# A nanobody against a DUF6950 family protein

The nanobody covers a patch of helices and adjoining loops on a DUF6950 family protein from Azorhizobium sp. AG788. This surface combines nonpolar side chains, charged residues and exposed backbone. All structures and binding changes described here come from a model's predictions for each variant, and none is measured.

The target sequence, possibly a single domain of the protein, is: MAEVSDIAGYMQAAATKRFAWGARFSGSQDCCTFAWDWVALRTGVDAMADLRGRYGDMQEALSLLRANGCETLSEAVRQGAARAGLVETAQPRLGDIGLVAMDMEDGRLGAEVLCVRLSTAWAAPTVRGVAETRAPASICWRVP

The starting nanobody is: EVQLVESGGGLVQAGGSLRLSCVASGIILGDNFMAWYRQPPGNERDWVATIFGDLIGYADSVKGRFTVSRDNAKNTLYLQMNSLEPEDTATYYCWDLYNRIWGQGTLVTVSS

Computed backbone of the complex, before any changes:
């Protein structure tokens, strides 16, 4: 189970990164690598291993998911969670991951975003850093 | 280009210690997301530890015995291995997440 200092340190590191689809630059992250890098730090399994650096926008990301047999982000996350040995939970704790519906600055409403659990909120990356939401997650996984 | 080179492996008796080094060239390690893996003879690679900035994760099998550290002045990642057991026998690799580059590995043999 993650400690408050581990999460705070991760959020500080994430807040200094630039947003870039595919995390294709040193010091960059996107909405998926934000959460999956946390999981890789805790488990050693990089769910983004086959995707990292291979897409530069959302359309390319969706095309790669479909090529890997996933029609939705939820399907891809379930596969990544299973590969990392994560178990679903109805009671998320600090450091867990979850899918949260968020309104995006690019006009997409209710888009699913893979987030990391804070004490009372979910953290997600934005172009300006890391944002928090108290919206509930539809699915959560325990991160050890 | 970008290259990771492990060293420090060798033969050691159970209970002993070794320190492995992973020297990077072509990049500055800095806060890079790095990891150590090991491959026991005839088996798949197993995760050992991950480091990202000041944050470190360890596999349960090595927690308390192995320590990861980084020396940015030498552009080097270290794995200090203490209380070695025969089950720790493996080729140890370092890995850079962003560049998706593996080192060549260094063999550690722990005799009973």
């Amino acid at each position: 189970m993650a400690e408050v200092s581990d999460i705070a340190g991760y959020m500080q590191a994430a807040a200094t990164k630039r947003f870039a689809w595919g995390a294709r630059f040193s010091g960059s992250q996107d909405c998926c690598t934000f959460a999956w890098d946390w999981v890789a730090l805790r488990t050693g399994v990089d769910a983004m291993a086959d995707l990292r650096g291979r897409y530069g926008d959302m359309q390319e990301a969706l095309s790669l998911l479909r090529a890997n047999g996933c029609e939705t982000l939820s399907e891809a996350v379930r596969q990544g969670a299973a590969r990392a040995g994560l178990v679903e939970t109805a009671q998320p704790r600090l450091g867990d991951i979850g899918l949260v519906a968020m309104d995006m600055e690019d006009g997409r409403l209710g888009a699913e975003v893979l987030c990391v659990r804070l004490s009372t909120a979910w953290a997600a990356p934005t172009v300006r850093g890391v944002a928090e939401t108290r919206a509930p997650a539809s699915i959560c996984w325990r991160v050890p | 280009e970008v290259q990771l080179v492990e060293s420090g492996g060798g033969l050691v008796q159970a209970g002993g210690s070794l320190r492995l080094s992973c020297v990077a060239s072509g990049i500055i390690l800095g806060d890079n997301f790095m990891a150590w893996y090991r491959q026991p003879p005839g088996n798949e690679r197993d995760w050992v530890a991950t480091i990202f900035g000041d944050l470190i994760g360890y596999a349960d099998s090595v927690k308390g015995r192995f320590t990861v550290s980084r020396d940015n002045a030498k552009n080097t990642l270290y794995l200090q291995m203490n209380s070695l057991e025969p089950e720790d026998t493996a080729t140890y690799y370092c890995w850079d997440l962003y560049n998706r580059i593996w080192g060549q590995g260094t063999l550690v043999t722990v005799s009973s």

Numbering runs sequentially along each chain and follows no antibody scheme. In the starting binder, F33 of CDR1 rests on target D37, A40 and L41. In CDR2, T50 and L55 also meet target L41, while F52 lies against target Y10, A13 and K17. Framework residues Y37 and W47 cover the target from R42 to G44, and L97, Y98 and R100 of CDR3 engage its loops.

## The CDR2 and CDR3 contacts

Round 1 combines four substitutions in the binder: G to A at position 57, L to I at 97, Y to R at 98 and R to L at 100. Computed binding goes down sharply. Originally, Y98 hydrogen bonds to the backbone of target R24, F25 and S26, and R100 to that of target R52. The variant cannot be placed reliably, and no single substitution can be blamed.

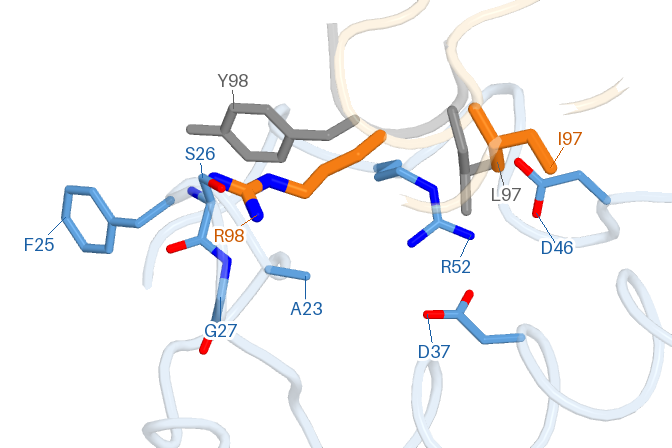
Y to R at 98 and L to I at 97, overlaid on the earlier pose near target F25, D37 and D46, with old side chains gray, new ones orange and target residues blue. Dashes in these pictures mark polar contacts in a single prediction; the text counts only contacts that most of the models share.

Round 2 changes T to N at position 50, L to M at 55, L to R at 97 and Y to F at 98. The predicted effect is strongly negative. All four original residues touch the target, including L97 at target D46 and R52, but the new binding geometry is too uncertain to show which loss matters.

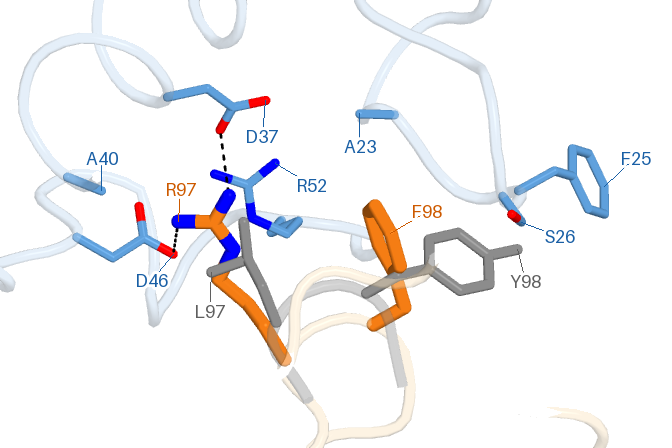
Y to F at 98 and L to R at 97, with target F25, D37, D46 and R52.

## The margins of CDR1 and CDR2

Round 3, D to E at position 31, leaves computed binding about the same. D31 has no stable partner, and the longer glutamate only grazes target S26. The substitution is not kept.

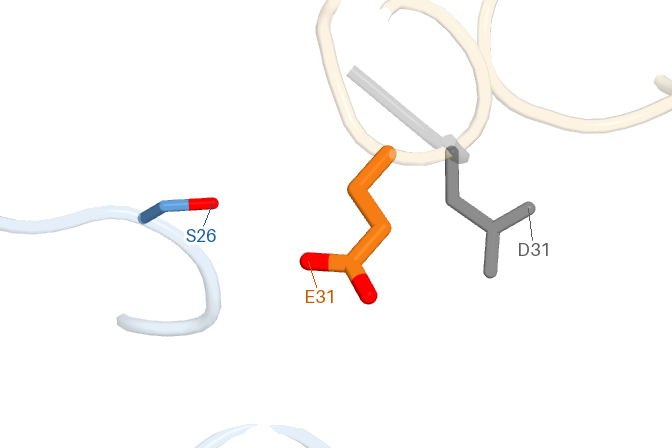
D to E at 31, beside target S26.

Round 4 changes I to T at position 56, with an essentially neutral predicted effect. Either side chain merely brushes target L41, which may explain the tolerance, although binder Y98 loses its packing against target F25 and S26. The starting design remains the running best.

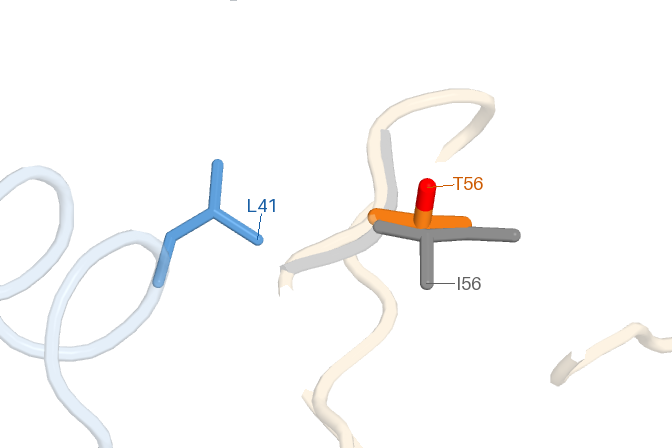
I to T at 56, beside target L41.

## Side chains around target D37 and L41

Round 5, Y to I at position 98, is predicted to weaken binding greatly. Isoleucine lacks the ring and hydroxyl available to tyrosine for engaging the target loop from R24 to S26, and no dependable pose emerges. This suggests that Y98 is an anchor.

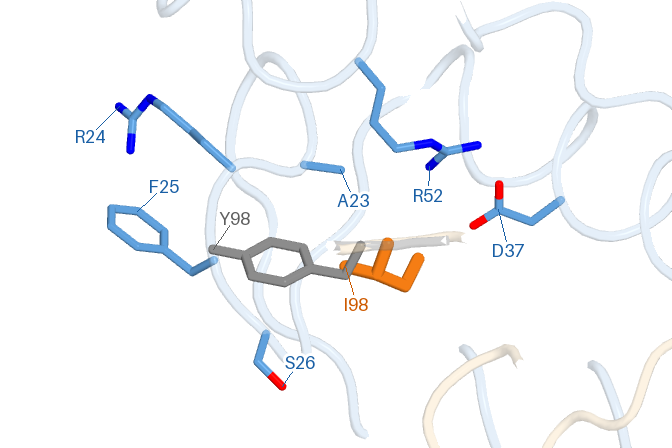
Y to I at 98, overlaid on the earlier pose near target R24, F25 and S26.

Round 6 changes F to L at position 52, and computed binding goes up markedly. Of the ring's packing partners, target Y10, A13 and K17, leucine retains only Y10. Binder T50 gains a hydrogen bond to the target L41 backbone, while Y98 stops packing against target F25. The smaller side chain may let CDR2 settle more comfortably. This variant becomes the running best.

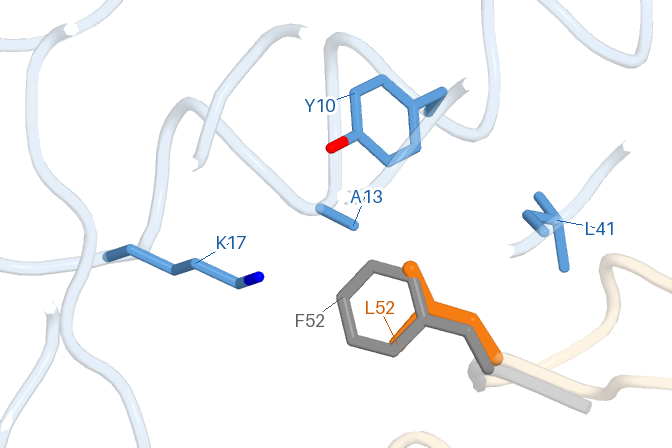
F to L at 52, with target Y10, A13, K17 and L41.

Round 7, T to K at position 50, has a strongly negative predicted effect. Threonine both rests on target L41 and bonds to its backbone, whereas the lysine variant finds no convincing placement. A long, charged side chain probably fits poorly here.

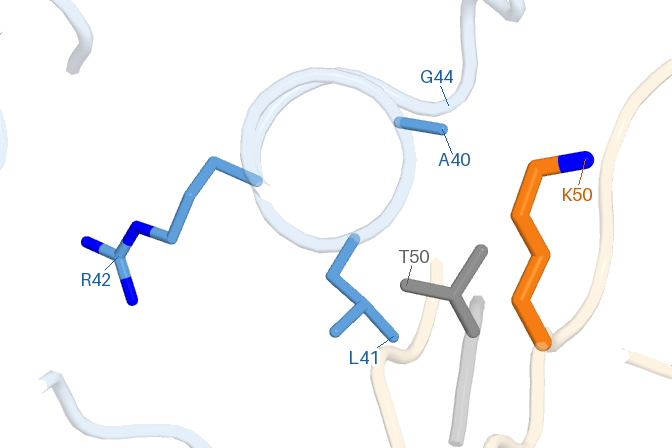
T to K at 50, with target A40, L41, R42 and G44.

Round 8 brings together D to E at position 31, F to M at 33, I to T at 56 and L to I at 97. Computed binding goes up, and all four are carried forward. M33 keeps target D37 and A40 but gives up L41, while I97 keeps target D46 and exchanges R52 for G44.

The pose also shifts. Binder Y98 loses a hydrogen bond to target K17 and now bonds to and lies against target D37. Binder T50 loses its backbone hydrogen bond, L52 leaves target Y10, and binder K63 approaches the similarly charged target R42. The substitutions at 31 and 56 are neutral singly in the starting design, but the gain here cannot be assigned to any one change.

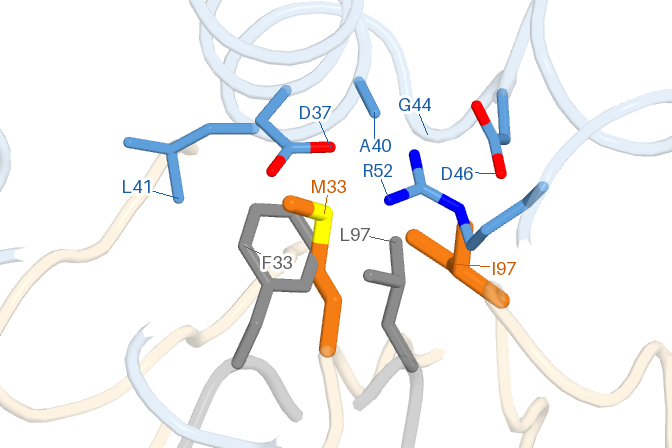
F to M at 33 and L to I at 97, with target D37, A40, G44 and D46.

Round 9, L to F at position 55, is predicted to weaken binding. The ring keeps leucine's contacts with target G9, Y10 and L41 and adds A13, but binder I97 loses target G44. Extra bulk here may disturb the fit elsewhere.

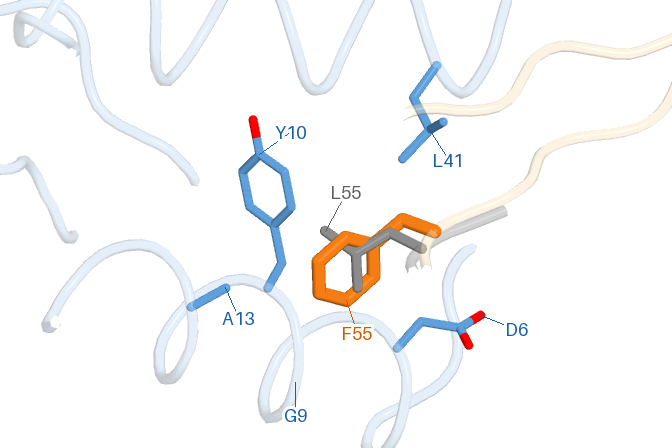
L to F at 55, with target G9, Y10, A13 and L41.

Round 10 changes L to Y at position 52, and computed binding goes down. Leucine now only skims target K17 and L41, whereas tyrosine presses against K17 and hydrogen bonds to it, and binder M33 reaches target L41. These added contacts do not explain the decline, though it agrees with round 6 in favoring leucine over a ring.

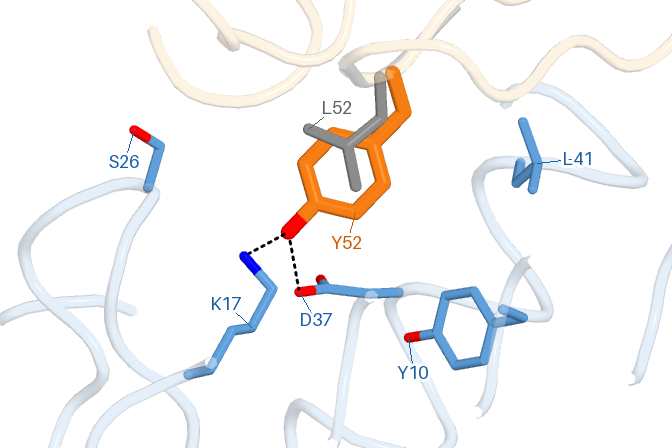
L to Y at 52, with target Y10, K17 and L41.

## Across the three binding loops

Round 11 changes M to L at position 33, L to K at 52, T to K at 56 and R to K at 100. Computed binding drops steeply. L33 retains target A40 but loses D37. K52 forms a salt bridge with target D37, yet lies near the positive target K17. Position 56 still just grazes target L41, and K100 preserves arginine's contact with target A49 and salt bridge to D50. Repulsion and lost packing are plausible causes that this combination cannot separate.

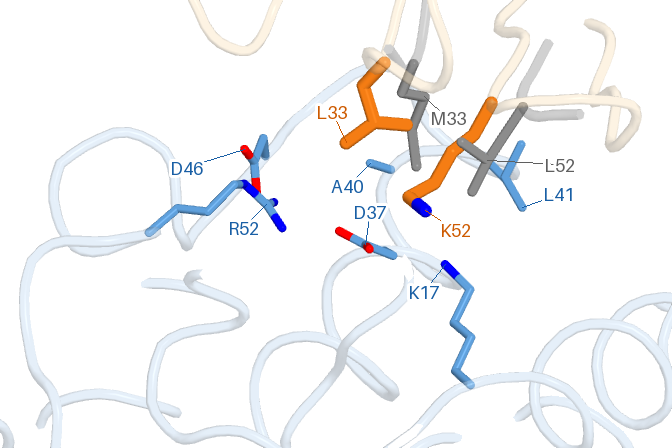
M to L at 33 and L to K at 52, with target K17, D37 and A40.

Round 12 combines T to Y at position 50, T to P at 56, Y to L at 98 and R to E at 100. The predicted effect is large and negative. No reliable pose results, but leucine cannot reproduce the hydrogen bond from Y98 to target D37, and glutamate would be expected to repel target D50. The other substitutions may also contribute.

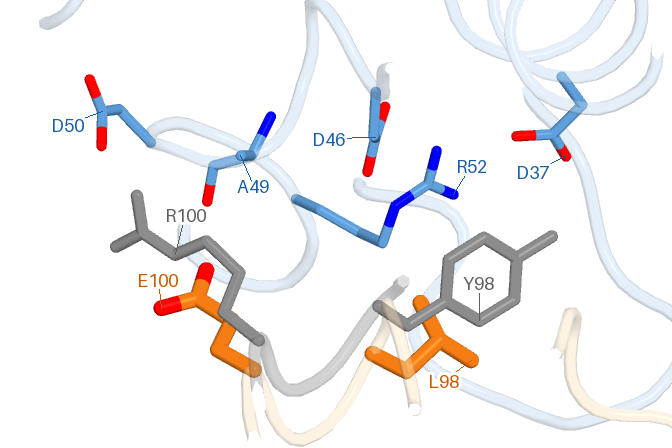
Y to L at 98 and R to E at 100, overlaid on the earlier pose near target D37, A49 and D50.

Round 13, G to S at position 30, is predicted to strengthen binding and gives a new running best. Glycine has no persistent contact, whereas serine bonds through its backbone to target S26. Binder R100 also gains a hydrogen bond to the target A49 backbone. Being less flexible than glycine, serine may steady CDR1 in a suitable shape.

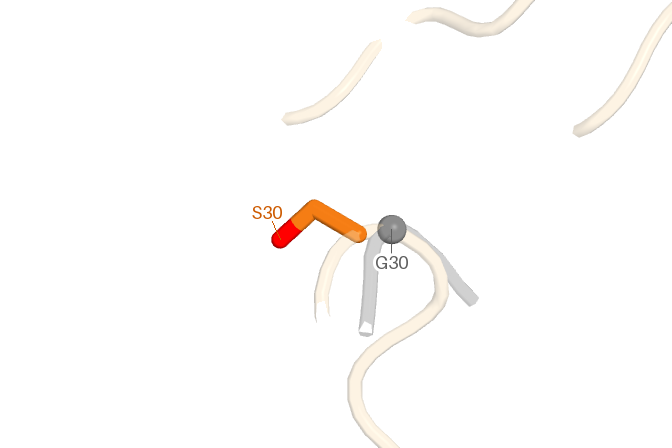
G to S at 30, with no target residue near enough to be drawn.

## CDR2 and the target loop around D50

Round 14 changes L to I at position 55, and computed binding goes down sharply. Both isomers lie against target G9, Y10 and L41, so the contacts offer no explanation. Together with round 9, this suggests that shape matters here beyond nonpolar character.

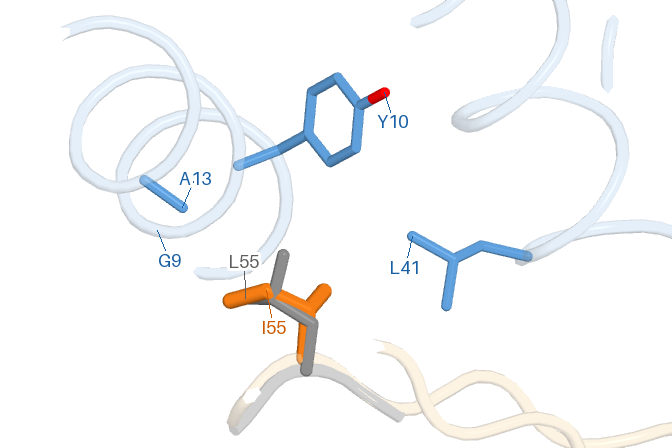
L to I at 55, with target G9, Y10, A13 and L41.

Round 15, R to Y at position 100, has a negative predicted effect. Tyrosine preserves the packing and backbone hydrogen bond at target A49 and adds a hydrogen bond to target D46, but forfeits the salt bridge to D50. The charge pair appears to be worth more than the neutral bond.

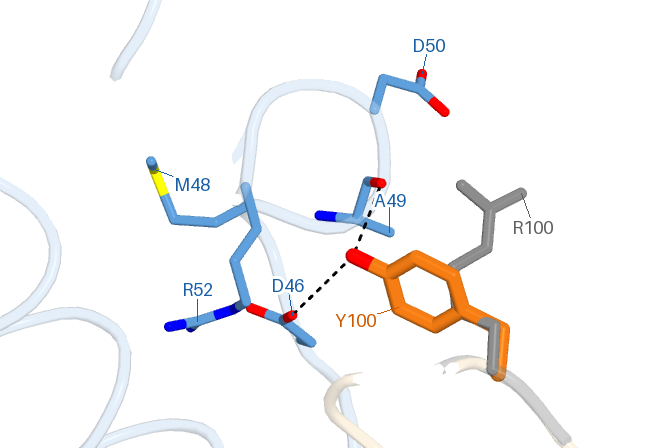
R to Y at 100, with target D46, A49 and D50.

Round 16 changes L to F at position 52, restoring the starting residue, and computed binding goes down. In the running best, leucine rests on target S26. Phenylalanine adds target Y10 and D37, but binder R100 loses its hydrogen bond to target A49. The ring may gain local contact at the expense of overall fit.

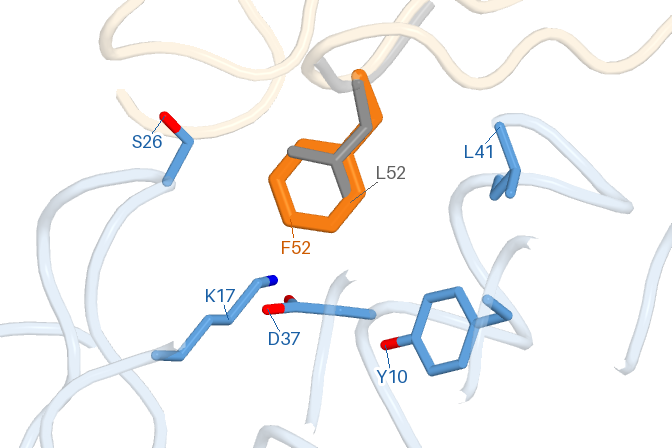
L to F at 52, with target Y10, S26 and D37.

Round 17, G to R at position 57, is predicted to weaken binding severely. Glycine scarcely meets target L41, while arginine lies against target L41 and R42, bringing positive charges together. Binder K63 is no longer near R42, and Y98 loses its packing against target R24. Both crowding and repulsion may be involved.

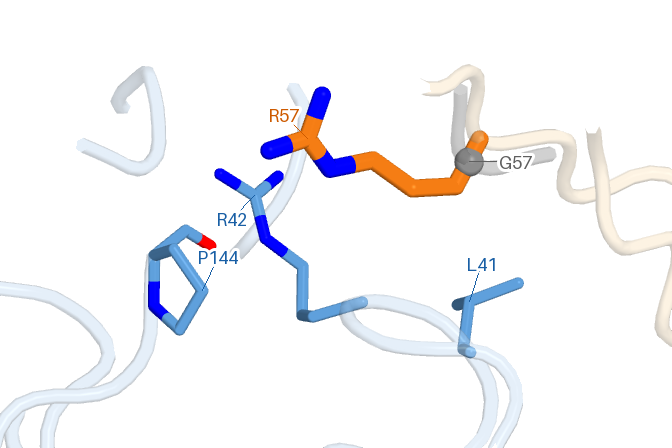
G to R at 57, with target L41, R42 and P144.

## The interface as a whole

The best design overall comes from round 13, with computed binding far above that of the start. It carries S30, E31, M33, L52, T56 and I97, and its interface is predicted with confidence.

Its sequence is: EVQLVESGGGLVQAGGSLRLSCVASGIILSENMMAWYRQPPGNERDWVATILGDLTGYADSVKGRFTVSRDNAKNTLYLQMNSLEPEDTATYYCWDIYNRIWGQGTLVTVSS

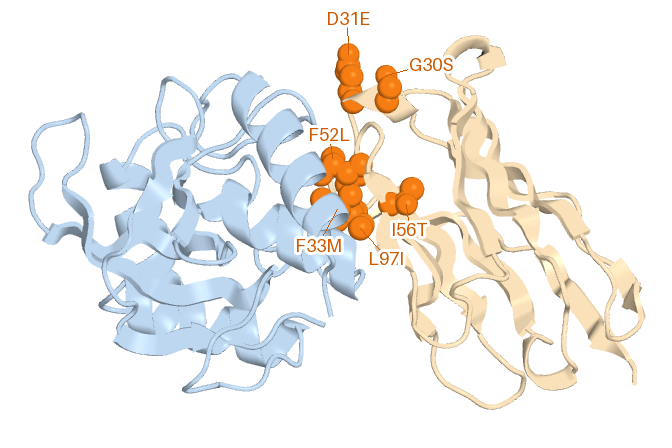
The final complex, with the target pale blue, the binder pale orange and side chains that differ from the start as orange spheres.

The predictions favor a binder that covers the target helices with moderately sized side chains: M33 on target D37 and A40, T50 on L41, and L55 on G9, Y10 and L41. Leucine is also preferred at 52, beside target S26. Binder Y37 and W47, never varied, hold the target stretch from R42 to G44.

Polar contacts complete the favored interface. Binder Y98 hydrogen bonds to target D37 while lying among target R24, F25 and R52. Its neighbors I97 and N99 meet target D46 and R24, respectively, and the positive R100 pairs with target D50. In CDR1, the backbones of S30 and E31 bond to target S26.

The predictions disfavor aromatic rings at binder position 52, isoleucine or phenylalanine at 55, lysine at 50, arginine at 57, and the loss of Y98 or of the positive charge at 100. On this surface, they repeatedly prefer a well-fitting side chain to a larger one that touches more of the target.